Designing a minibinder for a YgiT-type zinc finger protein

The target is a YgiT-type zinc finger protein from a Candidatus Woesearchaeota archaeon, possibly a single domain of the full protein.

Target sequence: MKKCYICGKGELKKKIIPYKLYGIEVGKYKGEKCTKCGEVFYSEEEVDRMTKRVKELGLWGLETKTKVTKVGNSLDIRINKKIVEFLNIKQGEEVTIYPESKGKLVITI

The starting design is a helical minibinder of 77 residues: NVFPLMMQLKANPDKYSEDELIEILAEKRKKFSLRELIQLYAFVLREFGVSEEVLEKAGFTPEEVKEIVEKAKKIVQ

Predicted structure:
């Protein structure tokens, strides 16, 4: 019986855990989950299986870096093509933009 | 949300020098929780064999370095 490496209070239980990325279930993978803090740990082999499936599902590389650009008196952020395809964003679509915090901007489609 | 970054690092290990790993750690120090940073460093330690000096260079405090290293070593055992 192993104690959680992070919180030190919970027991690490071996279980099959669904993994989701961007709201899409990638699959179910063997992991150890803490009974108190909920932290999950996967083996190297399971991470490799997760990575292969993420690529097969078209979820690879959706997090990208881009530079903010200035257009007139405004600032623009270019939305990457993969993100456009994943969210099915259309030209002319109205979106809601608001700050979630001093460091986080949210766009609701 | 540490798993996407870990997958990226594992899939392309030759892409990342020690200096690039320091930059990643410095960026994520601002965005990730301590729990996420412990998992990230445990992974970087295992995959790249870096010393705790990378955390120091990334701007972690001595207290942060101590906790992260102690817990990360338990994970990689």
């Amino acid at each position: 019986m192993k104690k959680c490496y992070i919180c030190g209070k919970g027991e690490l239980k071996k279980k099959i855990i669904p993994y989701k990325l961007y709201g899409i279930e990638v699959g179910k993978y063997k992991g150890e989950k803490c009974t108190k803090c909920g932290e999950v740990f996967y083996s190297e082999e399971e991470v490799d299986r997760m990575t292969k499936r993420v690529k097969e599902l078209g979820l690879w590389g959706l997090e990208t870096k881009t530079k903010v650009t200035k257009v007139g008196n405004s600032l623009d952020i270019r939305i990457n093509k993969k993100i456009v395809e994943f969210l099915n964003i259309k030209q002319g679509e109205e979106v809601t933009i608001y700050p979630e915090s001093k460091g986080k901007l949210v766009i609701t489609i | 949300n540490v798993f996407p970054l870990m997958m990226q690092l594992k899939a392309n290990p030759d892409k990342y020098s020690e200096d690039e790993l320091i930059e990643i750690l410095a960026e994520k120090r601002k965005k990730f929780s301590l729990r996420e940073l412990i998992q990230l460093y445990a992974f970087v330690l295992r995959e790249f064999g870096v010393s705790e000096e990378v955390l120091e260079k990334a701007g972690f405090t001595p207290e942060e370095v101590k906790e992260i290293v102690e817990k990360a070593k338990k994970i990689v055992q």

The site on the target spans strands (Y19 to L21, E39 to Y42), helical positions (E44, V47, D48, M50, T51, V54) and loops (Y5, I6, Y22, W60, E63, K65). All structures and outcomes here are computed, and none has been confirmed by experiment. Each trial makes one or more swaps in the running best, which at first is the starting design.

Trial 1. Problem: Going by the prediction, should E47→D go into an affinity-maturation round? Solution: No; it seems to undermine binding severely. The binder's E47, in helix 3, lies near the like charge of the target's E44, and with aspartate there the complex has no reliable pose. Aspartate keeps the negative charge on a shorter side chain that is less suited to a helix. Either feature may matter, but the contacts cannot say which.

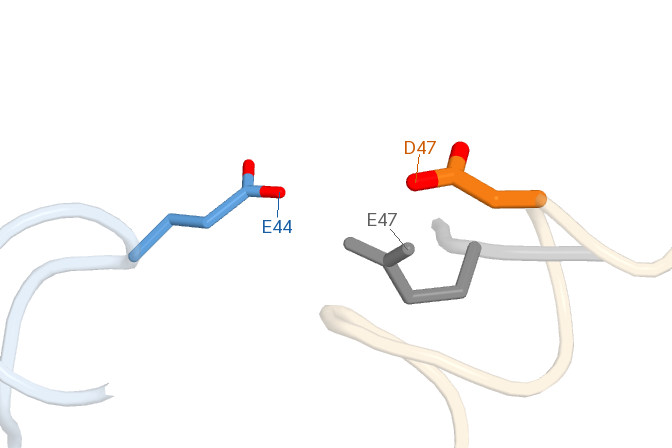
The binder's E47→D beside target E44, with the old side chain in gray, the new one in orange and the target in blue. In every panel, a dashed line is a polar contact in that particular model; the text counts only contacts that most of the models share.

Trial 2. Problem: Does K10→L favour binding or disfavour it? Solution: It strongly disfavours it in the model. K10, in the binder's helix 1, rests against the target's E44 and D48 and forms a salt bridge with D48. The leucine variant cannot be placed on the target with confidence. This acidic patch probably needs a positive partner, which a hydrocarbon side chain cannot supply.

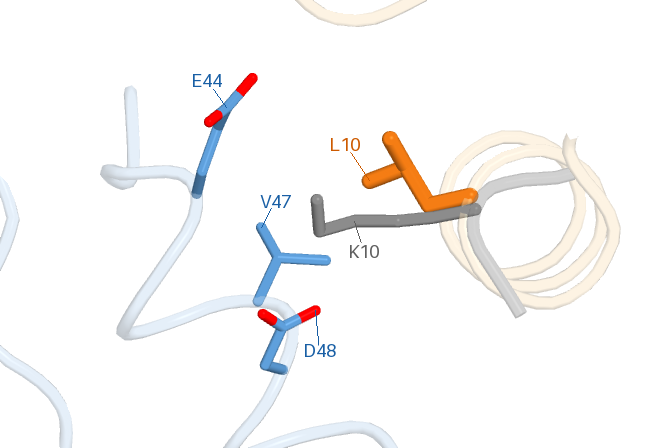
K10→L with target E44, V47 and D48, the variant overlaid on the earlier design's pose.

Trial 3. Problem: What happens to binding in the M7→K variant? Solution: It is predicted to go down sharply. From helix 1, the binder's M7 nestles among the target's Y19, M50, T51, V54 and W60. With lysine, no dependable binding arrangement emerges. Lysine is similarly long and flexible, but burying its charge in this largely nonpolar pocket is likely to be costly.

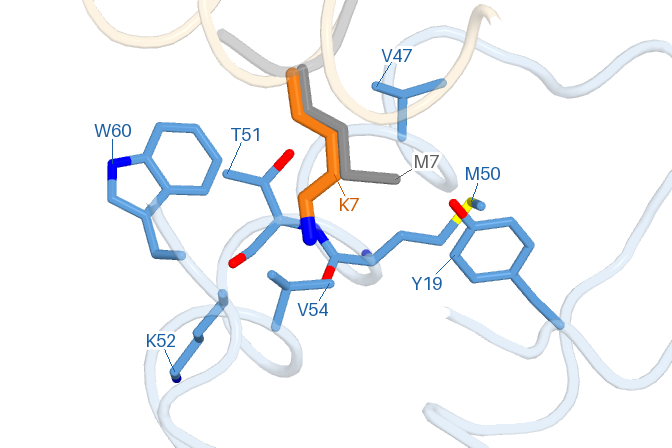
M7→K among target Y19, V47, M50, T51, K52, V54 and W60, the variant overlaid on the earlier design's pose.

Trial 4. Problem: Is the Q39→N variant a gain, a loss or neutral for predicted binding? Solution: A large loss. Q39, in the binder's helix 3, hydrogen-bonds to the target's E39 and the backbone of V40 while leaning on F41. The asparagine variant leaves the docking uncertain. It offers the same amide on a side chain one carbon shorter, which suggests that reaching this target strand takes glutamine's full length.

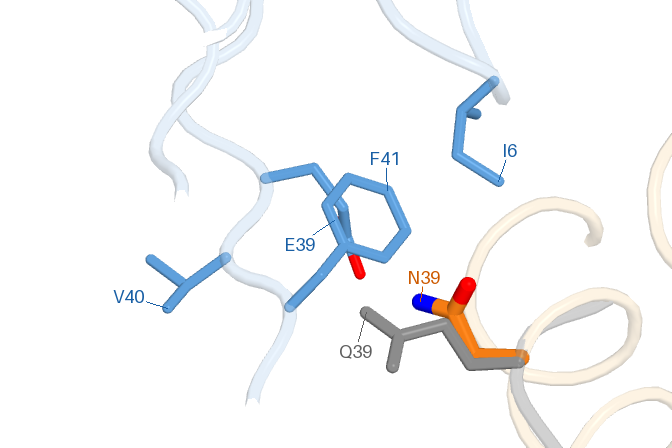
Q39→N with target I6, E39, V40 and F41, the variant overlaid on the earlier design's pose.

Trial 5. Problem: Can the N1→D variant out-bind the running best? Solution: Yes, by a wide predicted margin. N1, in the loop that begins the binder, has no lasting contact with the target, whereas D1 hydrogen-bonds to the target's Y19. A carboxylate is a good acceptor for a tyrosine hydroxyl, and a negative charge may also steady the start of helix 1. The swap is carried forward.

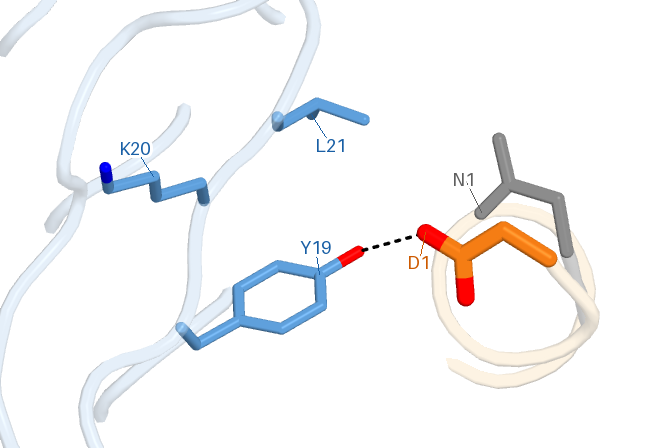
N1→D beside target Y19, K20 and L21.

Trial 6. Problem: On the computed evidence, does R46→H belong in an affinity-maturation round? Solution: No; it seems to weaken binding greatly. The binder's R46, in helix 3, lies against the target's E44 and forms a salt bridge with it. Histidine, shorter and mostly uncharged, keeps no stable contact, which probably explains the drop.

Other contacts shift too. The binder's K10 gains a salt bridge to E44 but stops packing against E44 and D48, and its M7 leaves target Y19. Binder D1 and F3 pick up packing with target Y19 and V47, respectively, without making up the difference.

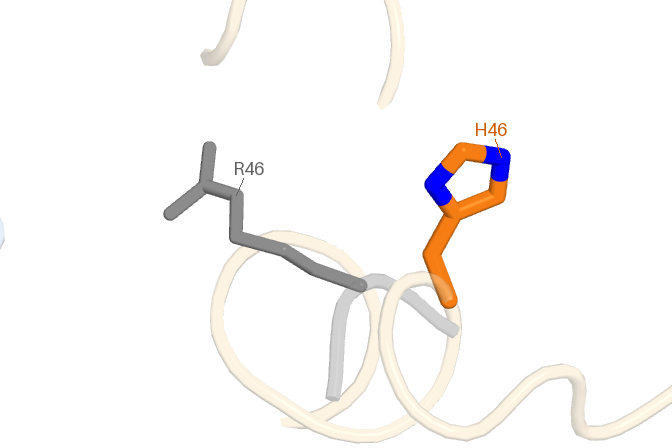
R46→H, with the old binder overlaid on the new pose and no target residue near enough to draw.

Trial 7. Problem: Does P4→L/K15→E favour binding or disfavour it? Solution: The pair is predicted to favour it. Both positions are in the binder's helix 1. P4 only grazes the target's Y19 and L21, while L4 settles against L21 and W60. Position 15 stays clear of the target with either residue. Binder D1, M7 and Q8 also gain packing with target Y19, V47 and W60, respectively.

A larger nonpolar side chain plausibly suits this hydrophobic surface, but neither swap is tested alone, so the credit cannot be divided. Both join the running best.

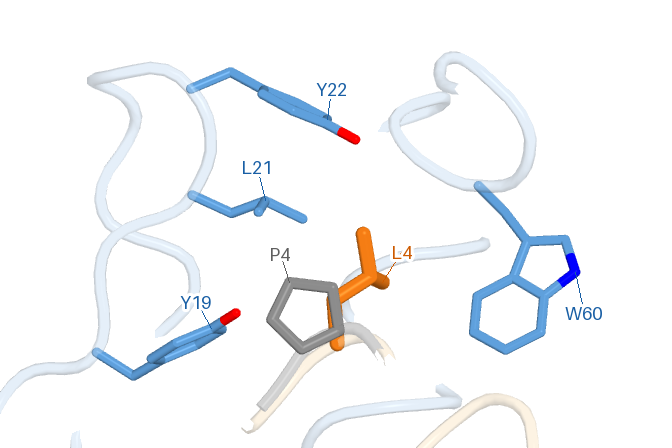
P4→L with target Y19, L21, Y22 and W60.

Trial 8. Problem: What happens to binding in the F3→I/I75→S variant? Solution: It is expected to fall steeply. In the binder's helix 1, isoleucine keeps the contacts that F3 makes with the target's Y19 and Y42. In helix 5, I75 lies against the target's Y5 and F41, but serine retains only Y5. Binder L4 also loses target W60, and binder Q39 loses its hydrogen bond to target E39. Poorer coverage of the aromatic rings is a possible cause, though this trial cannot separate the two swaps.

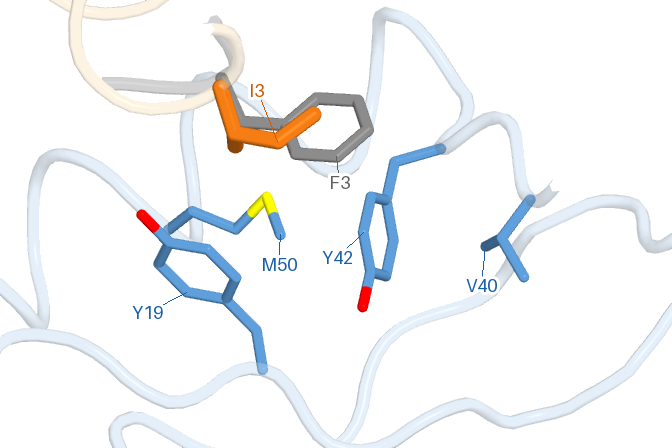
F3→I with target Y19, V40, Y42 and M50.

Trial 9. Problem: How would you label the F43→L variant for predicted binding: gain, loss or neutral? Solution: Loss, and a heavy one. The binder's F43, in helix 3, has no persistent contact with the target, yet the leucine variant yields no trustworthy pose. The contacts do not explain this. The ring may support the binder's own fold or position the neighbours that do touch the target.

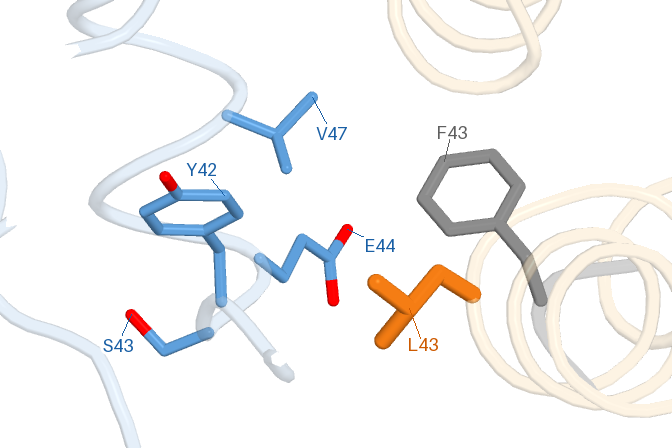
F43→L near target Y42, S43, E44 and V47.

Trial 10. Problem: Can the M6→R variant out-bind the running best? Solution: No, it falls short in the prediction. M6, in the binder's helix 1, just brushes the target's V47. Arginine adds a hydrogen bond to the backbone of target Y42 and a salt bridge to target E44, and binder K10 also bonds to E44. However, binder M7 and K10 lose their packing with V47, and binder R46 loses its packing with E44. The new polar contacts apparently do not repay the disturbed fit.

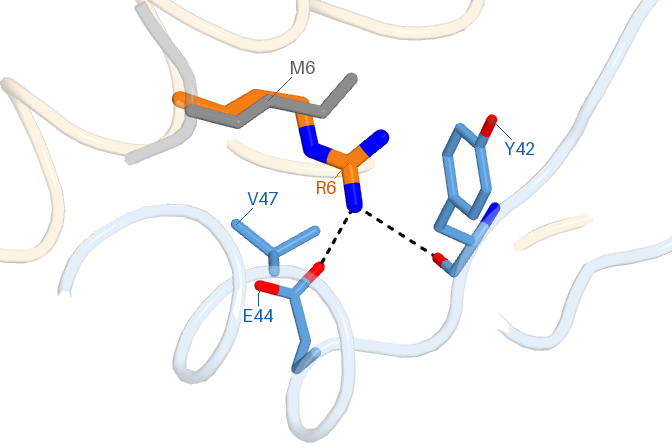
M6→R with target Y42, E44 and V47.

Trial 11. Problem: Judging by the model, should P13→K go into an affinity-maturation round? Solution: Yes; it seems to boost binding. Neither proline nor lysine at this position in the binder's helix 1 holds a contact with the target. Elsewhere, binder D1 gains packing with target L21, while binder M7 loses target V47. These shifts offer no clear explanation, though replacing a rigid proline may let the helix sit more comfortably. The swap is kept in the running best.

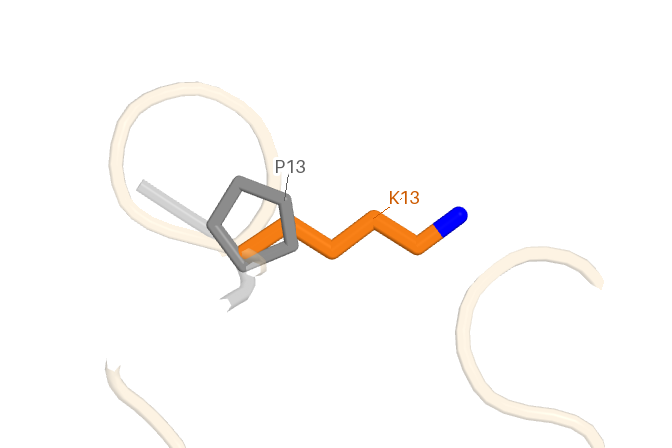
P13→K, with no target residue near enough to draw.

Trial 12. Problem: Does K28→P favour binding or disfavour it? Solution: It disfavours it, according to the model. K28, in the binder's helix 2, forms a salt bridge with the target's E63 in the starting design but only skims it in the running best. Proline gives up even that. It removes a complementary charge and lacks the backbone hydrogen that a helix relies on, so either effect could contribute.

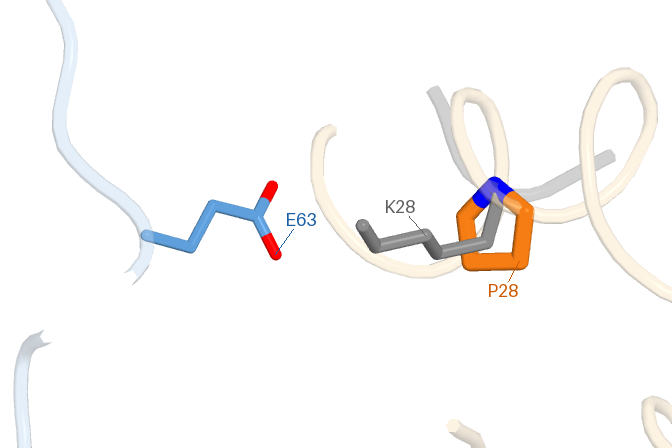
K28→P near target E63.

Trial 13. Problem: What happens to binding in the K71→W variant? Solution: It likely drops a long way, by the model's estimate. From the binder's helix 5, K71 rests on the target's I6 and hydrogen-bonds to its backbone. Tryptophan lies against target Y5 instead, and the salt bridge between binder E27 and target K65 disappears. A bulky ring seems a poor substitute for a flexible donor that can reach the backbone of this loop.

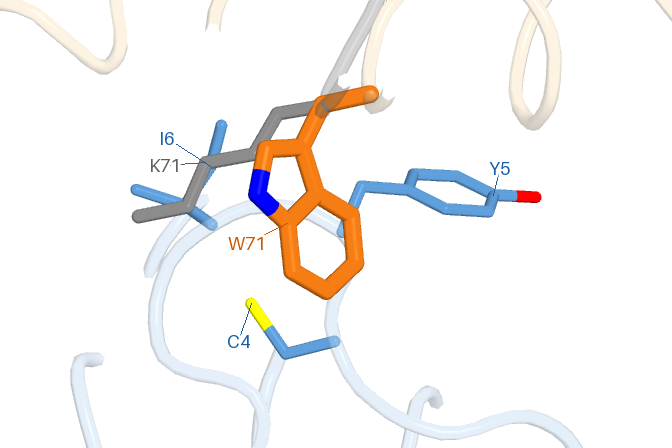
K71→W with target C4, Y5 and I6.

Trial 14. Problem: Does the I38→G variant count as a gain, a loss or neutral for computed binding? Solution: A major loss. The binder's I38, in helix 3, makes a hydrophobic contact with the target's I6, and with glycine the model finds no convincing placement. Removing the side chain probably leaves I6 poorly covered, and glycine may loosen the helix as well.

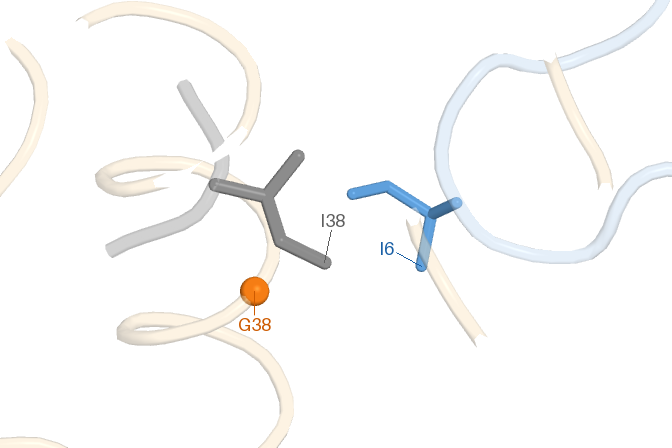
I38→G beside target I6.

Trial 15. Problem: Can the R46→K variant out-bind the running best? Solution: No, the two roughly tie in predicted binding. Lysine in the binder's helix 3 preserves both the packing and the salt bridge that arginine makes with the target's E44. Together with the histidine result, this suggests that the position needs a long, positive side chain, and that either kind will serve. The running best keeps R46.

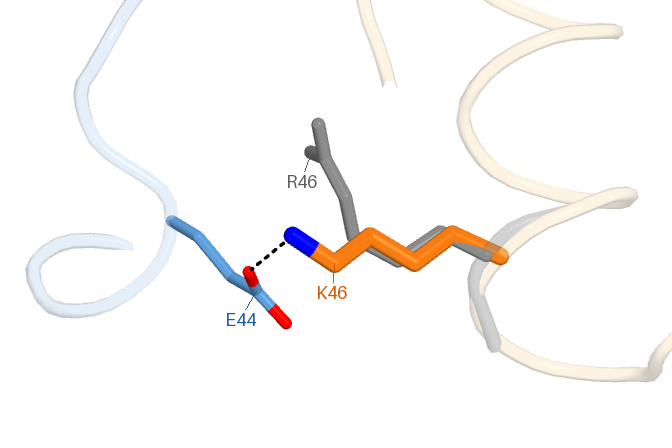
R46→K beside target E44.

Trial 16. Problem: Do the predictions support taking M7→G into an affinity-maturation round? Solution: No; it seems to damage binding badly. The binder's M7 fills the pocket formed by target Y19, M50, T51, V54 and W60, whereas glycine makes only glancing contact with V47, T51 and W60. Binder K10 also loses target V47, and a restored salt bridge from binder K28 to target E63 does not compensate. With the lysine result, this implies that the pocket needs both bulk and nonpolar character.

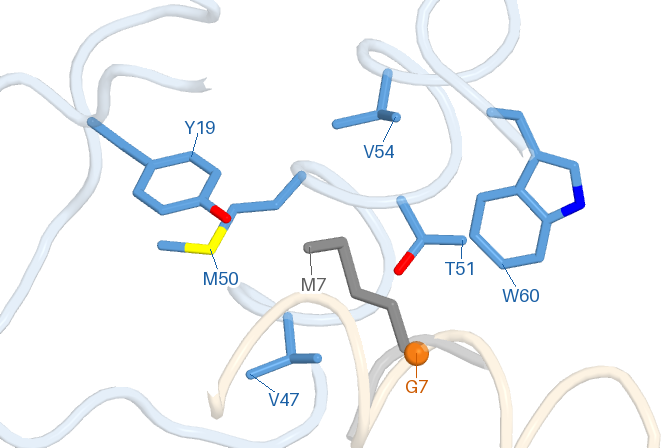
M7→G among target Y19, V47, M50, T51, V54 and W60.

Trial 17. Problem: Does I75→T favour binding or disfavour it? Solution: It is predicted to disfavour it heavily. I75, in the binder's helix 5, spans the target's Y5 and F41. Threonine keeps only Y5, and binder K71 stops packing against target I6. Although branched like isoleucine, threonine is smaller and more polar, so it probably covers these rings poorly. Serine also loses F41 in trial 8, but here the position is tested alone.

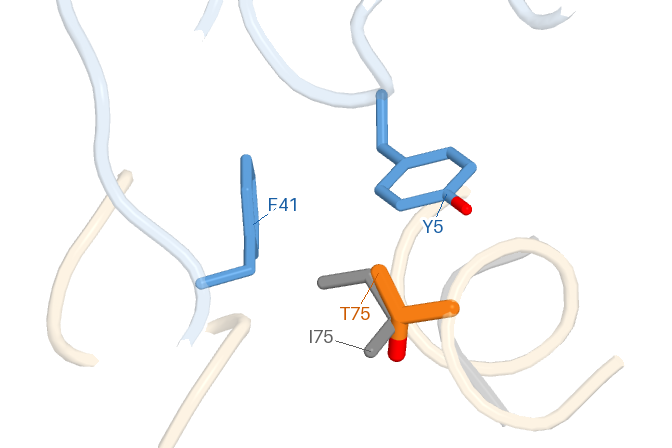
I75→T with target Y5 and F41.

The overall best is the design from trial 11, carrying N1→D/P4→L/P13→K/K15→E. It has a confidently modelled interface and is predicted to bind far better than the starting design.

Final sequence: DVFLLMMQLKANKDEYSEDELIEILAEKRKKFSLRELIQLYAFVLREFGVSEEVLEKAGFTPEEVKEIVEKAKKIVQ

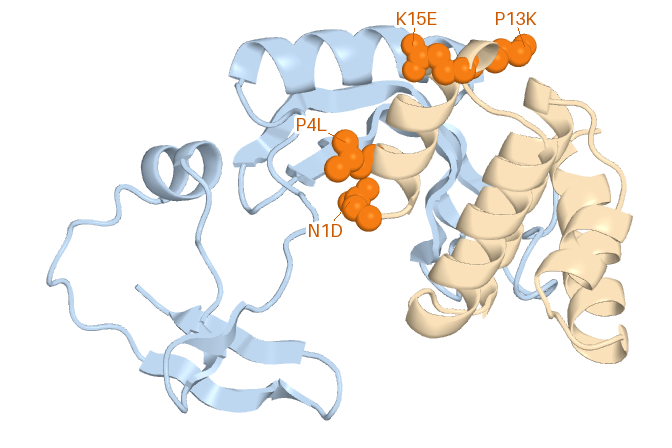
The whole final complex, with the target in pale blue, the binder in pale orange and the side chains that differ from the start as orange spheres.

What does this target want from a binder? The predictions favour nonpolar side chains that fill its hydrophobic surfaces: M7 in the pocket between target Y19 and W60, I38 against target I6, and I75 across target Y5 and F41. The binder's F3 and L4 extend this packing, although each is tested only alongside another swap.

Around those surfaces, the predictions favour polar groups with the right charge and reach. These are D1 for target Y19, K10 for target D48, arginine or lysine at 46 for target E44, Q39 for the strand at target E39 and V40, and K71 for the backbone of target I6. They also favour keeping the binder's F43 and E47 and using lysine at 13, for reasons the contacts leave open.

The changes to avoid, on this computed evidence, are a charge or a cavity at binder position 7, small side chains at 38 and 75, shorter ones at 39, 46 and 47, proline at 28, and new contacts that displace existing ones, as with arginine at 6 or tryptophan at 71.